Target, a DUF3368 domain-containing protein from Cyanophyceae (possibly a single domain of it): MIDEQLGRQIAIEHNLKITGILGILIEAKRQGFIPLVKPILDDLINIAQFWVNPSLYNRILSIVRES

Starting binder, a nanobody (VHH) of 126 residues: QVQLQESGGGLVAAGGSLRLSCAASGNIGSILLMGWYRQAPGKERELVASISLSGSTYYADSVKGRFTISRDNAKNTVYLAMASLKPEDTAVYYCAALILIIDSSDHGYPTLRFYWGQGTQVTVSS

The two are predicted to dock like this:
Amino acid sequence: MIDEQLGRQIAIEHNLKITGILGILIEAKRQGFIPLVKPILDDLINIAQFWVNPSLYNRILSIVRES
Amino acid sequence: QVQLQESGGGLVAAGGSLRLSCAASGNIGSILLMGWYRQAPGKERELVASISLSGSTYYADSVKGRFTISRDNAKNTVYLAMASLKPEDTAVYYCAALILIIDSSDHGYPTLRFYWGQGTQVTVSS
């Protein structure tokens, strides 16, 4: 019972942090601070071992027009 | 706490060369991107060159073939070799880094932050 509530809260917090990181990348490109999101996102996944849902990955690249 | 320390700016004659350096220090997870930006008087700041953790580079059209960016991951340092300098290259040059920071909480997810240097003046005399 308590473990289930704690698990849900941890998942919500993890989701918010992932959204924040990806939002930072989108905004950085919008402001001209980075030329492309995809190389950095790929480095997050492949080198920093971030897990990103594949449909979210594709959506982010679509939003920044790098698909 | 992360700090960026720039060096290498100065006054140089047109056609000359300079090499800028920028070292990152502090509690750093991974530096996903390091880059150089410049702002000339009366103009907006522009991205000059950047290099990713995996080594992918970008150059603004105005500096292609004249500037070379490189990084030394062991030293958390980025370099900008500037050759064939023109008066139009006169600007304050800023180092910036996109850094993955490990949160101080025991179970916190890493955060992603941009850090900026203080800037170094490059002046190219005609």

The site on the target is largely hydrophobic. Helices contribute Ile21, Ile24, Leu25, Ala28, Pro39, Ile40, Leu44, Ile47 and Ala48, along with the charged Glu13, Lys17 and Asp43, while loops supply Gly32, Phe33, Ile34, Pro35 and Phe50. The nanobody meets this surface with its three CDR loops and part of its framework.

Residues are numbered sequentially along each chain, not by an antibody scheme. Every mutation is in the binder, and each variant is compared with the working design, the best one so far. All structures and binding outcomes here are computed predictions, not measurements.

## Variant 1

Q: What happens when Leu33 in CDR1 is changed to Ala?

A: The mutation is expected to hurt. Leucine lies against the target's Ile34 and Ile40, whereas alanine reaches only Ile40. Nearby, binder Leu32 loses target Leu44 and binder Leu98 loses target Ile40. A methyl group is probably too small to fill this hydrophobic space.

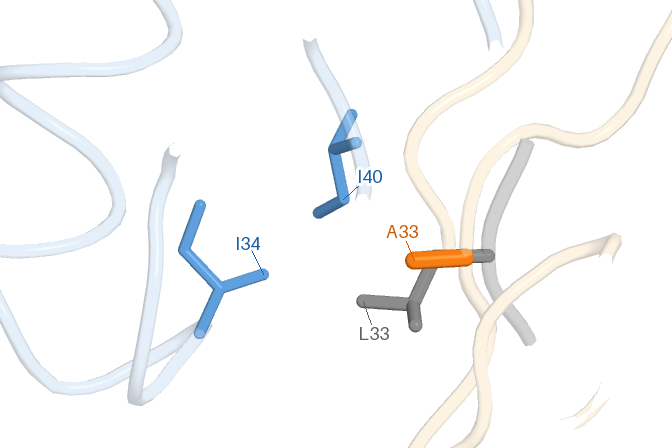
Leu33 to Ala beside target Ile34 and Ile40, with the old side chain in gray, the new one in orange and target residues in blue. The close-ups each come from a single predicted structure, whose polar contacts are dashed; the text goes by what most predictions agree on, which may be fewer bonds.

## Variant 2

Q: How does the binder fare with Leu32 to Ile in CDR1, plus Tyr109 to His and Phe114 to Pro in CDR3?

A: Together they are expected to hurt. Each position gives up a target partner: Ile32 keeps Leu44 but loses Ile40, His109 keeps Lys17 but loses His14, and Pro114 keeps Phe33 but loses Ile34. Thinner packing is a likely cause, though no single mutation can be blamed.

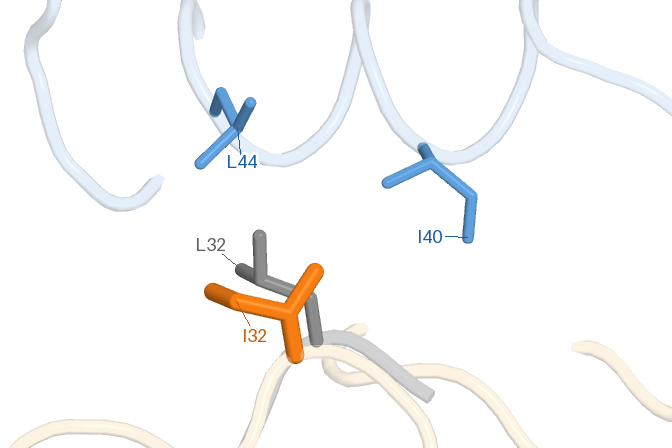
Leu32 to Ile, shown with target Ile40 and Leu44.

## Variant 3

Q: What follows from Leu33 to Arg in CDR1, with Leu112 to Tyr and Phe114 to Gly in CDR3?

A: This combination is expected to hurt severely, and the model finds no reliable placement for the binder. All three original side chains cover hydrophobic target residues, with Leu112 resting on Ile21, Ile24 and Leu25. Adding a charge, inserting a bulky ring and removing another ring could each disrupt that packing.

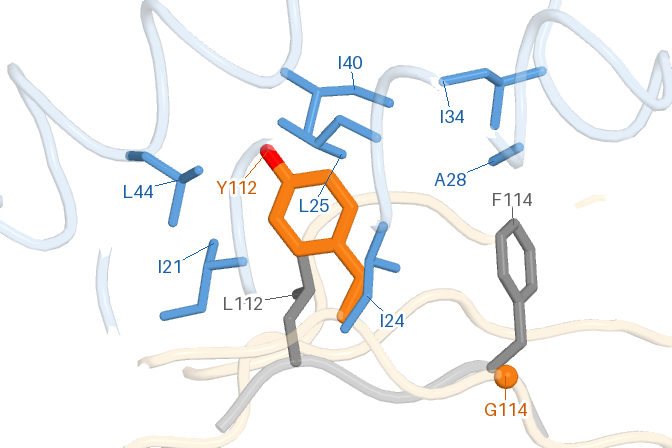
Leu112 to Tyr and Phe114 to Gly, laid onto the earlier design's pose, near target Ile21, Ile24, Leu25, Ala28, Ile34 and Ile40.

## Variant 4

Q: What does Tyr58 to Gly in CDR2 do?

A: Little change is expected. The tyrosine ring leans on the target's Pro35, which glycine only grazes, while binder Ser56 picks up target Pro39. Either the ring contributes little or the new contact offsets its loss. Tyr58 stays.

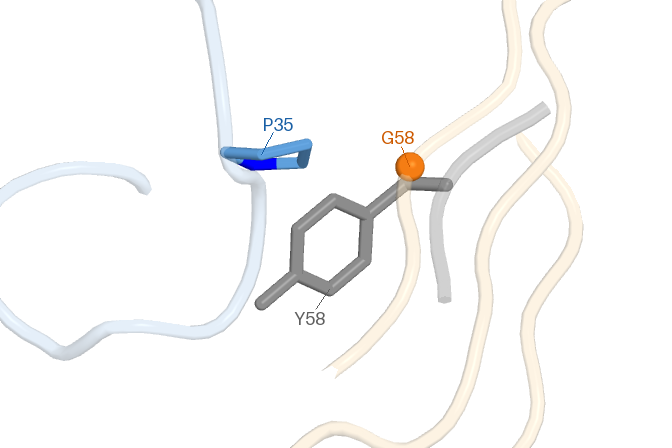
Tyr58 to Gly next to target Pro35.

## Variant 5

Q: What is the effect of Leu33 to Phe, Ser54 to Thr and Leu112 to Gln, one in each CDR?

A: They are expected to hurt badly. The binder's new Phe33 adds target Pro35 to its partners, but the pose shifts. Thr54 rests against target Asp43 and Ile47 without the hydrogen bonds that serine makes to Asp43. Polar Gln112 finds no stable partner where leucine covers Ile21, Ile24 and Leu25. These losses plausibly outweigh the added packing.

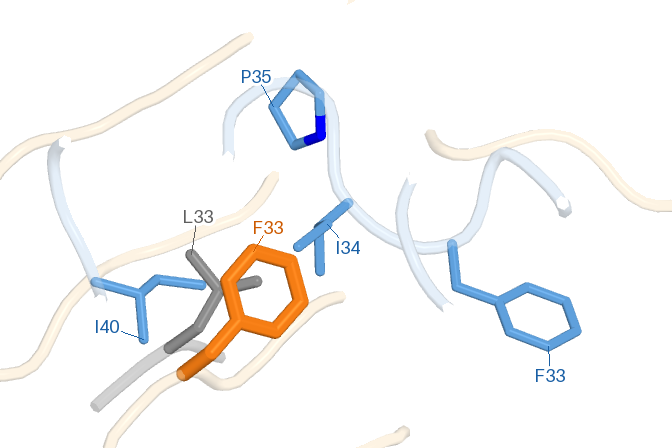
Leu33 to Phe among target Phe33, Ile34, Pro35 and Ile40.

## Variant 6

Q: How does Tyr109 to Ile in CDR3 compare?

A: It is expected to be about neutral, so the working design stands. Isoleucine touches the target's His14 and Lys17 just as tyrosine does, which suggests that these contacts do not require an aromatic ring.

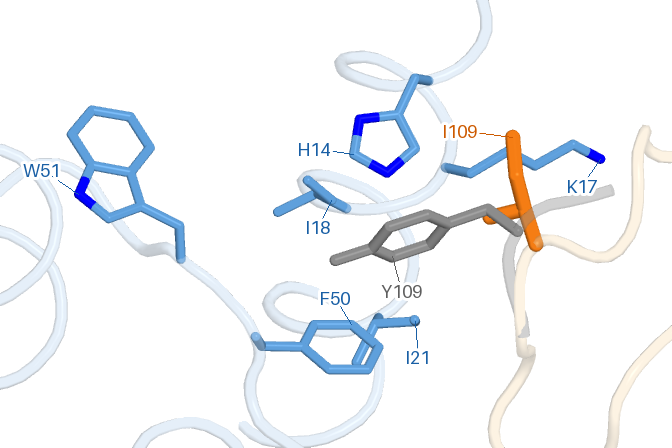
Tyr109 to Ile, with target His14, Lys17 and Ile21 among the surrounding residues.

## Variant 7

Q: And Tyr109 to Phe?

A: No real difference is expected, and Tyr109 is retained. Phenylalanine keeps the target's Lys17 and trades His14 for Ile21. With both Ile and Phe tolerated, the tyrosine hydroxyl appears dispensable.

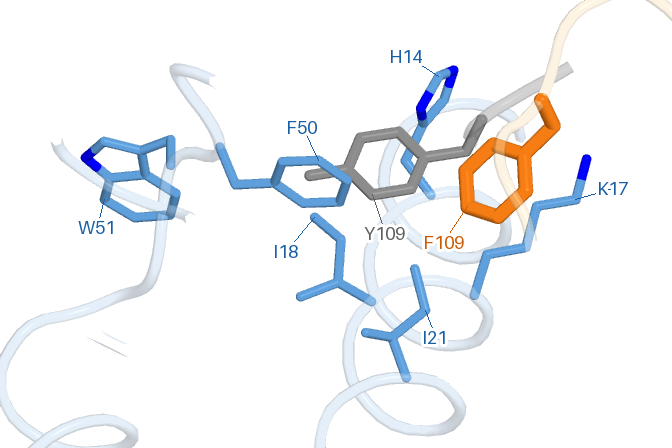
Tyr109 to Phe in the vicinity of target His14, Lys17 and Ile21.

## Variant 8

Q: What comes of Leu32 to Lys in CDR1, Ser54 to Gly in CDR2 and Leu98 to Thr in CDR3?

A: The set is expected to hurt greatly, leaving the binder's position uncertain. In the working design, both leucines meet the target's Ile40, and Leu32 also meets Leu44. Charged lysine and small, polar threonine seem poor matches for that surface, and glycine lacks the hydroxyl that Ser54 offers to target Asp43. Their separate effects are unknown.

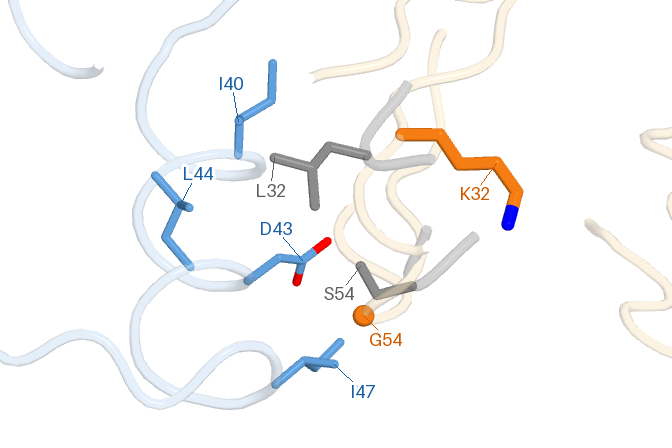
Ser54 to Gly and Leu32 to Lys, with target Ile40, Asp43, Leu44 and Ile47.

## Variant 9

Q: What happens with Ser50 to Trp in CDR2?

A: Tryptophan is expected to hurt here. Serine only brushes the target's Pro35, while the large ring packs against both Pro35 and Pro39, and binder Leu53 gains target Asp43. These added contacts do not explain the result, though the ring may be hard to accommodate.

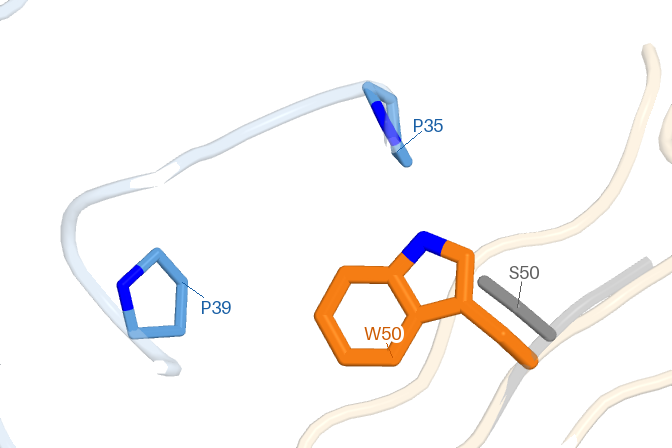
Ser50 to Trp beside target Pro35 and Pro39.

## Variant 10

Q: How do Leu32 to Phe in CDR1, Ser52 to Gly in CDR2 and Leu100 to Met in CDR3 perform together?

A: They are expected to neither help nor hurt, and are not kept. Binder Phe32 holds the target's Ile40 and Leu44 and adds Asp43. Gly52 loses serine's faint touch on Asp43, and Met100 keeps target Phe50 but not Leu44. Binder Ser54 also loses its backbone hydrogen bond to Asp43, and Leu112 slips off target Ile24. Gains and losses may cancel.

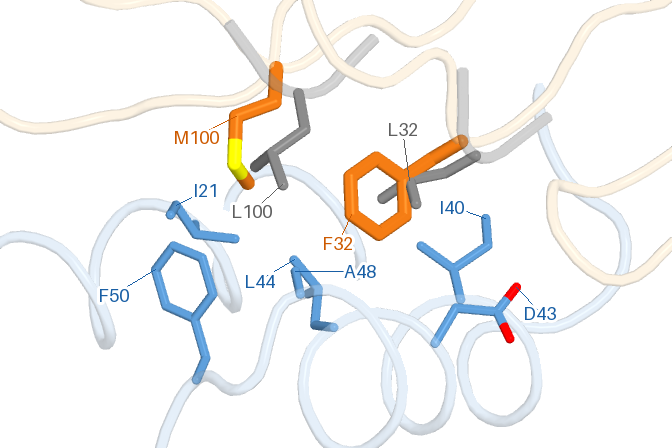
Leu32 to Phe and Leu100 to Met around target Ile40, Asp43, Leu44 and Phe50.

## Variant 11

Q: What about Leu33 to Tyr, Tyr58 to Phe and Leu100 to Phe, across the three CDRs?

A: The trio is expected to hurt. Binder Tyr33 adds target Pro35 and a hydrogen bond to the backbone of target Phe33. Phe58 stays on Pro35, and Phe100 adds target Ile21. However, binder Leu98 loses target Ile40 and Phe114 loses target Ile34, so the larger rings may make their contacts by displacing neighbors.

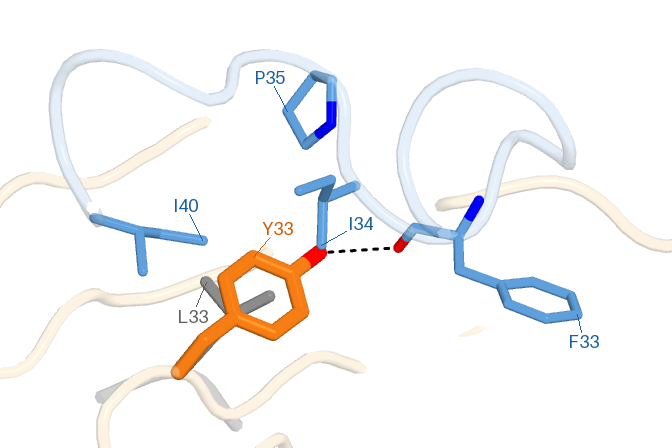
Leu33 to Tyr, shown with target Phe33, Ile34, Pro35 and Ile40.

## Variant 12

Q: What does Leu98 to Phe in CDR3 do on its own?

A: It is expected to hurt. Leucine sits on the target's Ile40, but the ring leaves that residue for Ile24, Ala28 and Ile34. Binder Phe114 loses Ile34 at the same time, suggesting that the two rings compete for space.

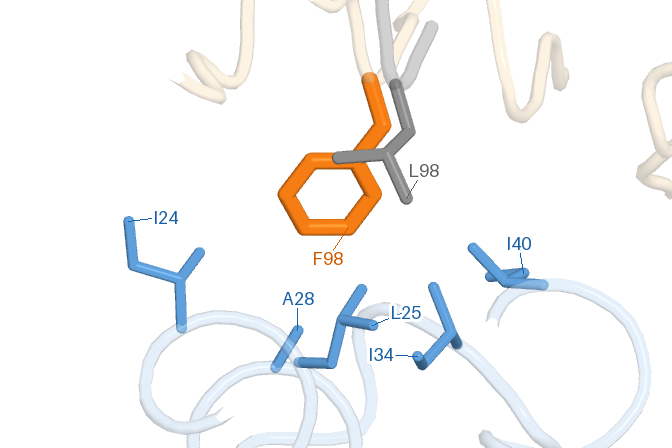
Leu98 to Phe among target Ile24, Ala28, Ile34 and Ile40.

## Variant 13

Q: What results from Ser54 to Ala and Tyr58 to Arg in CDR2, with Pro110 to Asn in CDR3?

A: This variant is expected to hurt a great deal. Ala54 loses the hydrogen bonds to target Asp43. Arg58 still meets target Pro35, and Asn110 packs against target Phe50 where proline only skims Ile21. Binder Leu47, Leu98 and Phe114 also lose packing. Every variant that replaces Ser54 fares poorly, which hints at its importance, but each carries other mutations too.

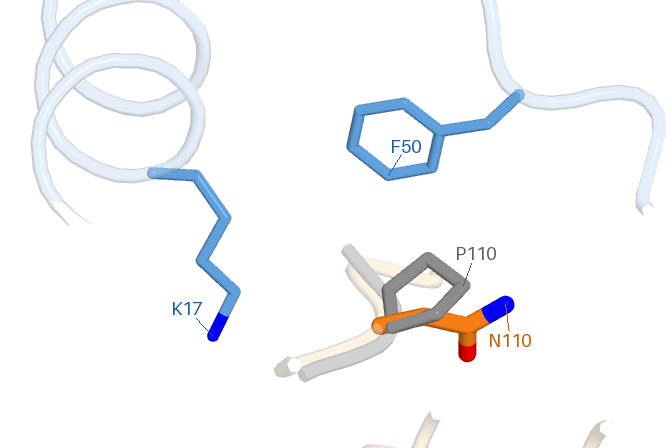
Pro110 to Asn near target Lys17 and Phe50.

## Variant 14

Q: How does Ser30 to Ile in CDR1 fare?

A: The mutation is expected to help, and this variant becomes the working design. Serine has no lasting contact with the target, whereas isoleucine just reaches its Ala48. The longer nonpolar side chain may extend the hydrophobic interface, though so light a touch is only a partial explanation.

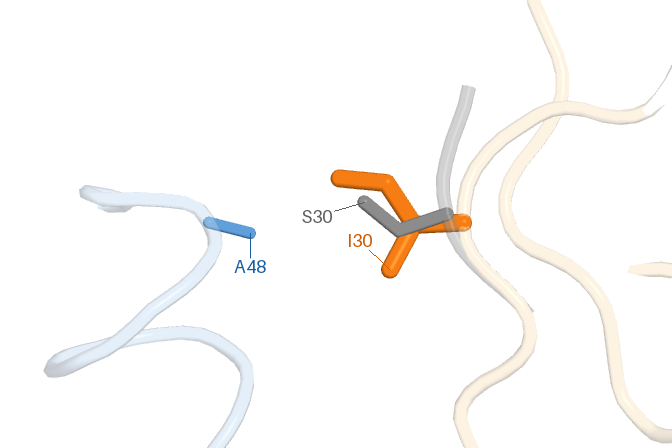
Ser30 to Ile next to target Ala48.

## Variant 15

Q: With Ile30 in place, what is the effect of Pro110 to Ile in CDR3?

A: The expected effect is negligible, so the mutation is not adopted. Proline now rests on the target's Phe50, and isoleucine adds Ile21. Binder Ser52 gains a hydrogen bond to target Asp43, and the Gly108 backbone gains one to target Lys17. In exchange, binder Asp106 loses its salt bridge to Lys17, Tyr109 leaves Lys17, and Tyr37 stops packing against target Phe33. The trade appears even.

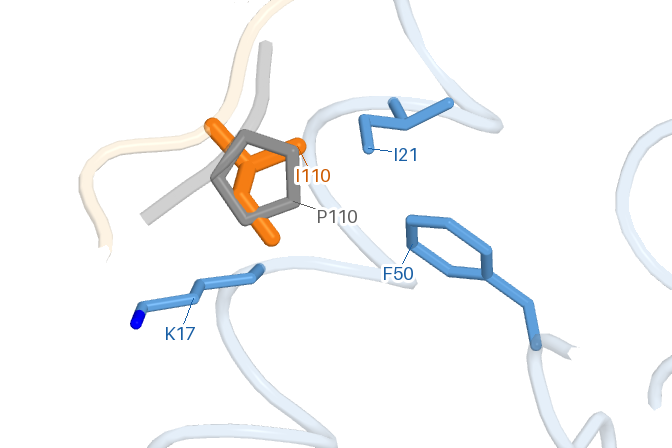
Pro110 to Ile, with target Lys17, Ile21 and Phe50.

## Variant 16

Q: What follows from Ser56 to Val in CDR2, with Asp106 to Asn and Pro110 to Gln in CDR3?

A: These mutations are expected to help, and all three join Ile30 in the working design. Valine packs against the target's Pro39, which serine hardly reaches. Asn106 gives up the salt bridge to target Lys17, and Gln110 stays on target Phe50. Better nonpolar cover of Pro39 is a plausible reason, but no variant isolates it. The salt bridge seems not to be essential.

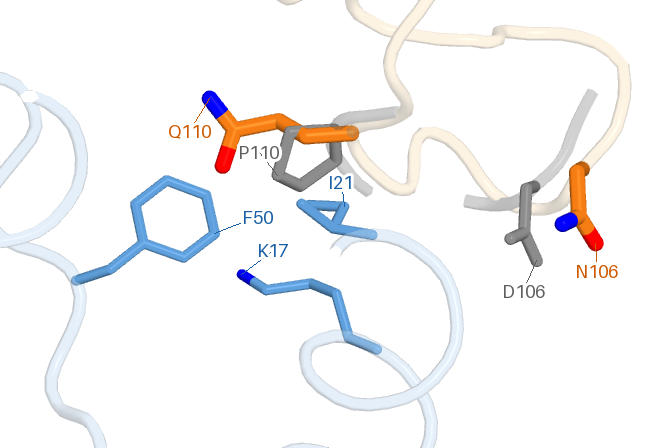
Pro110 to Gln and Asp106 to Asn near target Lys17, Ile21 and Phe50.

## Variant 17

Q: What happens when Leu100 in CDR3 is changed to Ile?

A: This swap is expected to hurt. Both side chains meet the target's Leu44 and Phe50, so the contacts do not account for the difference. Isoleucine branches closer to the backbone, which may suit the loop or the local packing less well.

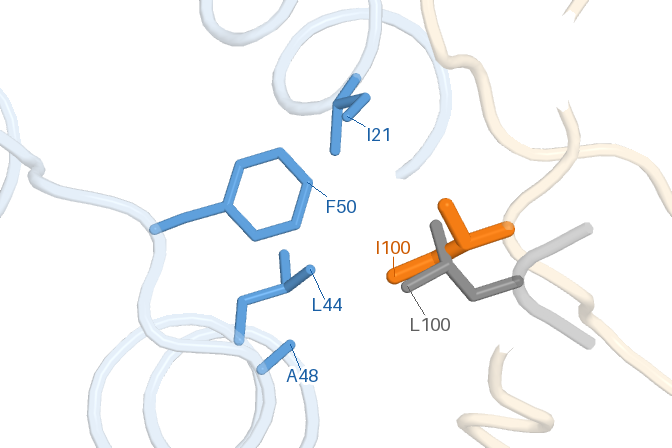
Leu100 to Ile beside target Leu44 and Phe50.

## Variant 18

Q: How does the working design respond to Leu98 to Tyr in CDR3?

A: Tyrosine is expected to hurt. Like phenylalanine at this position, it abandons the target's Ile40, here for Ala28 and Ile34. Binder Phe114 loses target Phe33 and Ile34, and binder Trp116 loses Phe33 as well. Both aromatic replacements seem to crowd their neighbors.

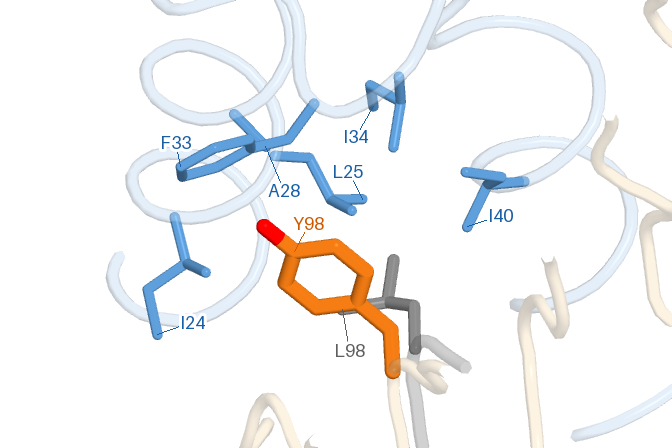
Leu98 to Tyr among target Ala28, Phe33, Ile34 and Ile40.

## The final design

Variant 16 is the best design overall, carrying Ser30 to Ile, Ser56 to Val, Asp106 to Asn and Pro110 to Gln. It is predicted to bind far better than the starting nanobody, and its interface is modelled with confidence.

Final sequence: QVQLQESGGGLVAAGGSLRLSCAASGNIGIILLMGWYRQAPGKERELVASISLSGVTYYADSVKGRFTISRDNAKNTVYLAMASLKPEDTAVYYCAALILIIDSSNHGYQTLRFYWGQGTQVTVSS

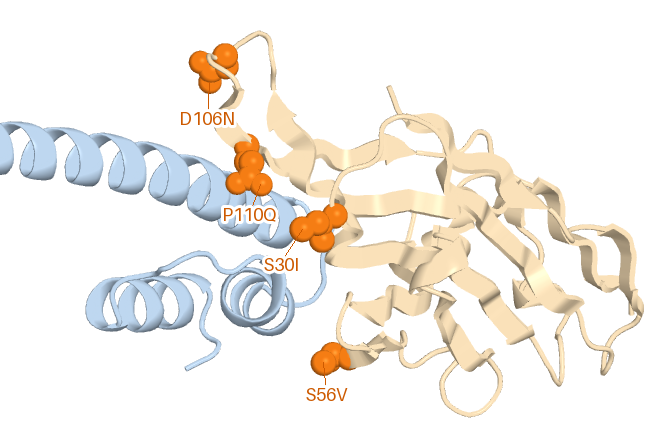
The final complex, with the target in pale blue, the binder in pale orange and the side chains that differ from the start as orange spheres.

## What this target wants

The predictions favor a hydrophobic center built from medium-sized side chains. Binder Leu32, Leu33 and Leu98 surround the target's Ile40, Leu100 covers its Leu44 and Phe50, and Leu112 covers its Ile21, Ile24 and Leu25. Single mutations support leucine at positions 33, 98 and 100, while the evidence for 32 and 112 comes from combinations, one of which tolerates Phe32. Binder Tyr37, Phe114 and Trp116 provide aromatic packing around target Phe33, with Tyr37 also hydrogen-bonding to its backbone.

At the target's Asp43, the favored arrangement uses small hydrogen-bonding residues: binder Ser52 and Ser54, assisted by the CDR2 backbone. The predicted gains come at the rim, with Ile30 against target Ala48 and, as part of a combination, Val56 against target Pro39. Binder positions 58, 109 and 110 appear more permissive.

The predictions argue against shrinking binder position 33 to Ala, or placing a ring at 98, Ile at 100 or Trp at 50. They also disfavor combinations that put charged or polar residues in the hydrophobic center or replace Ser54. Added contacts are a poor guide when they come at the expense of the packing already in place.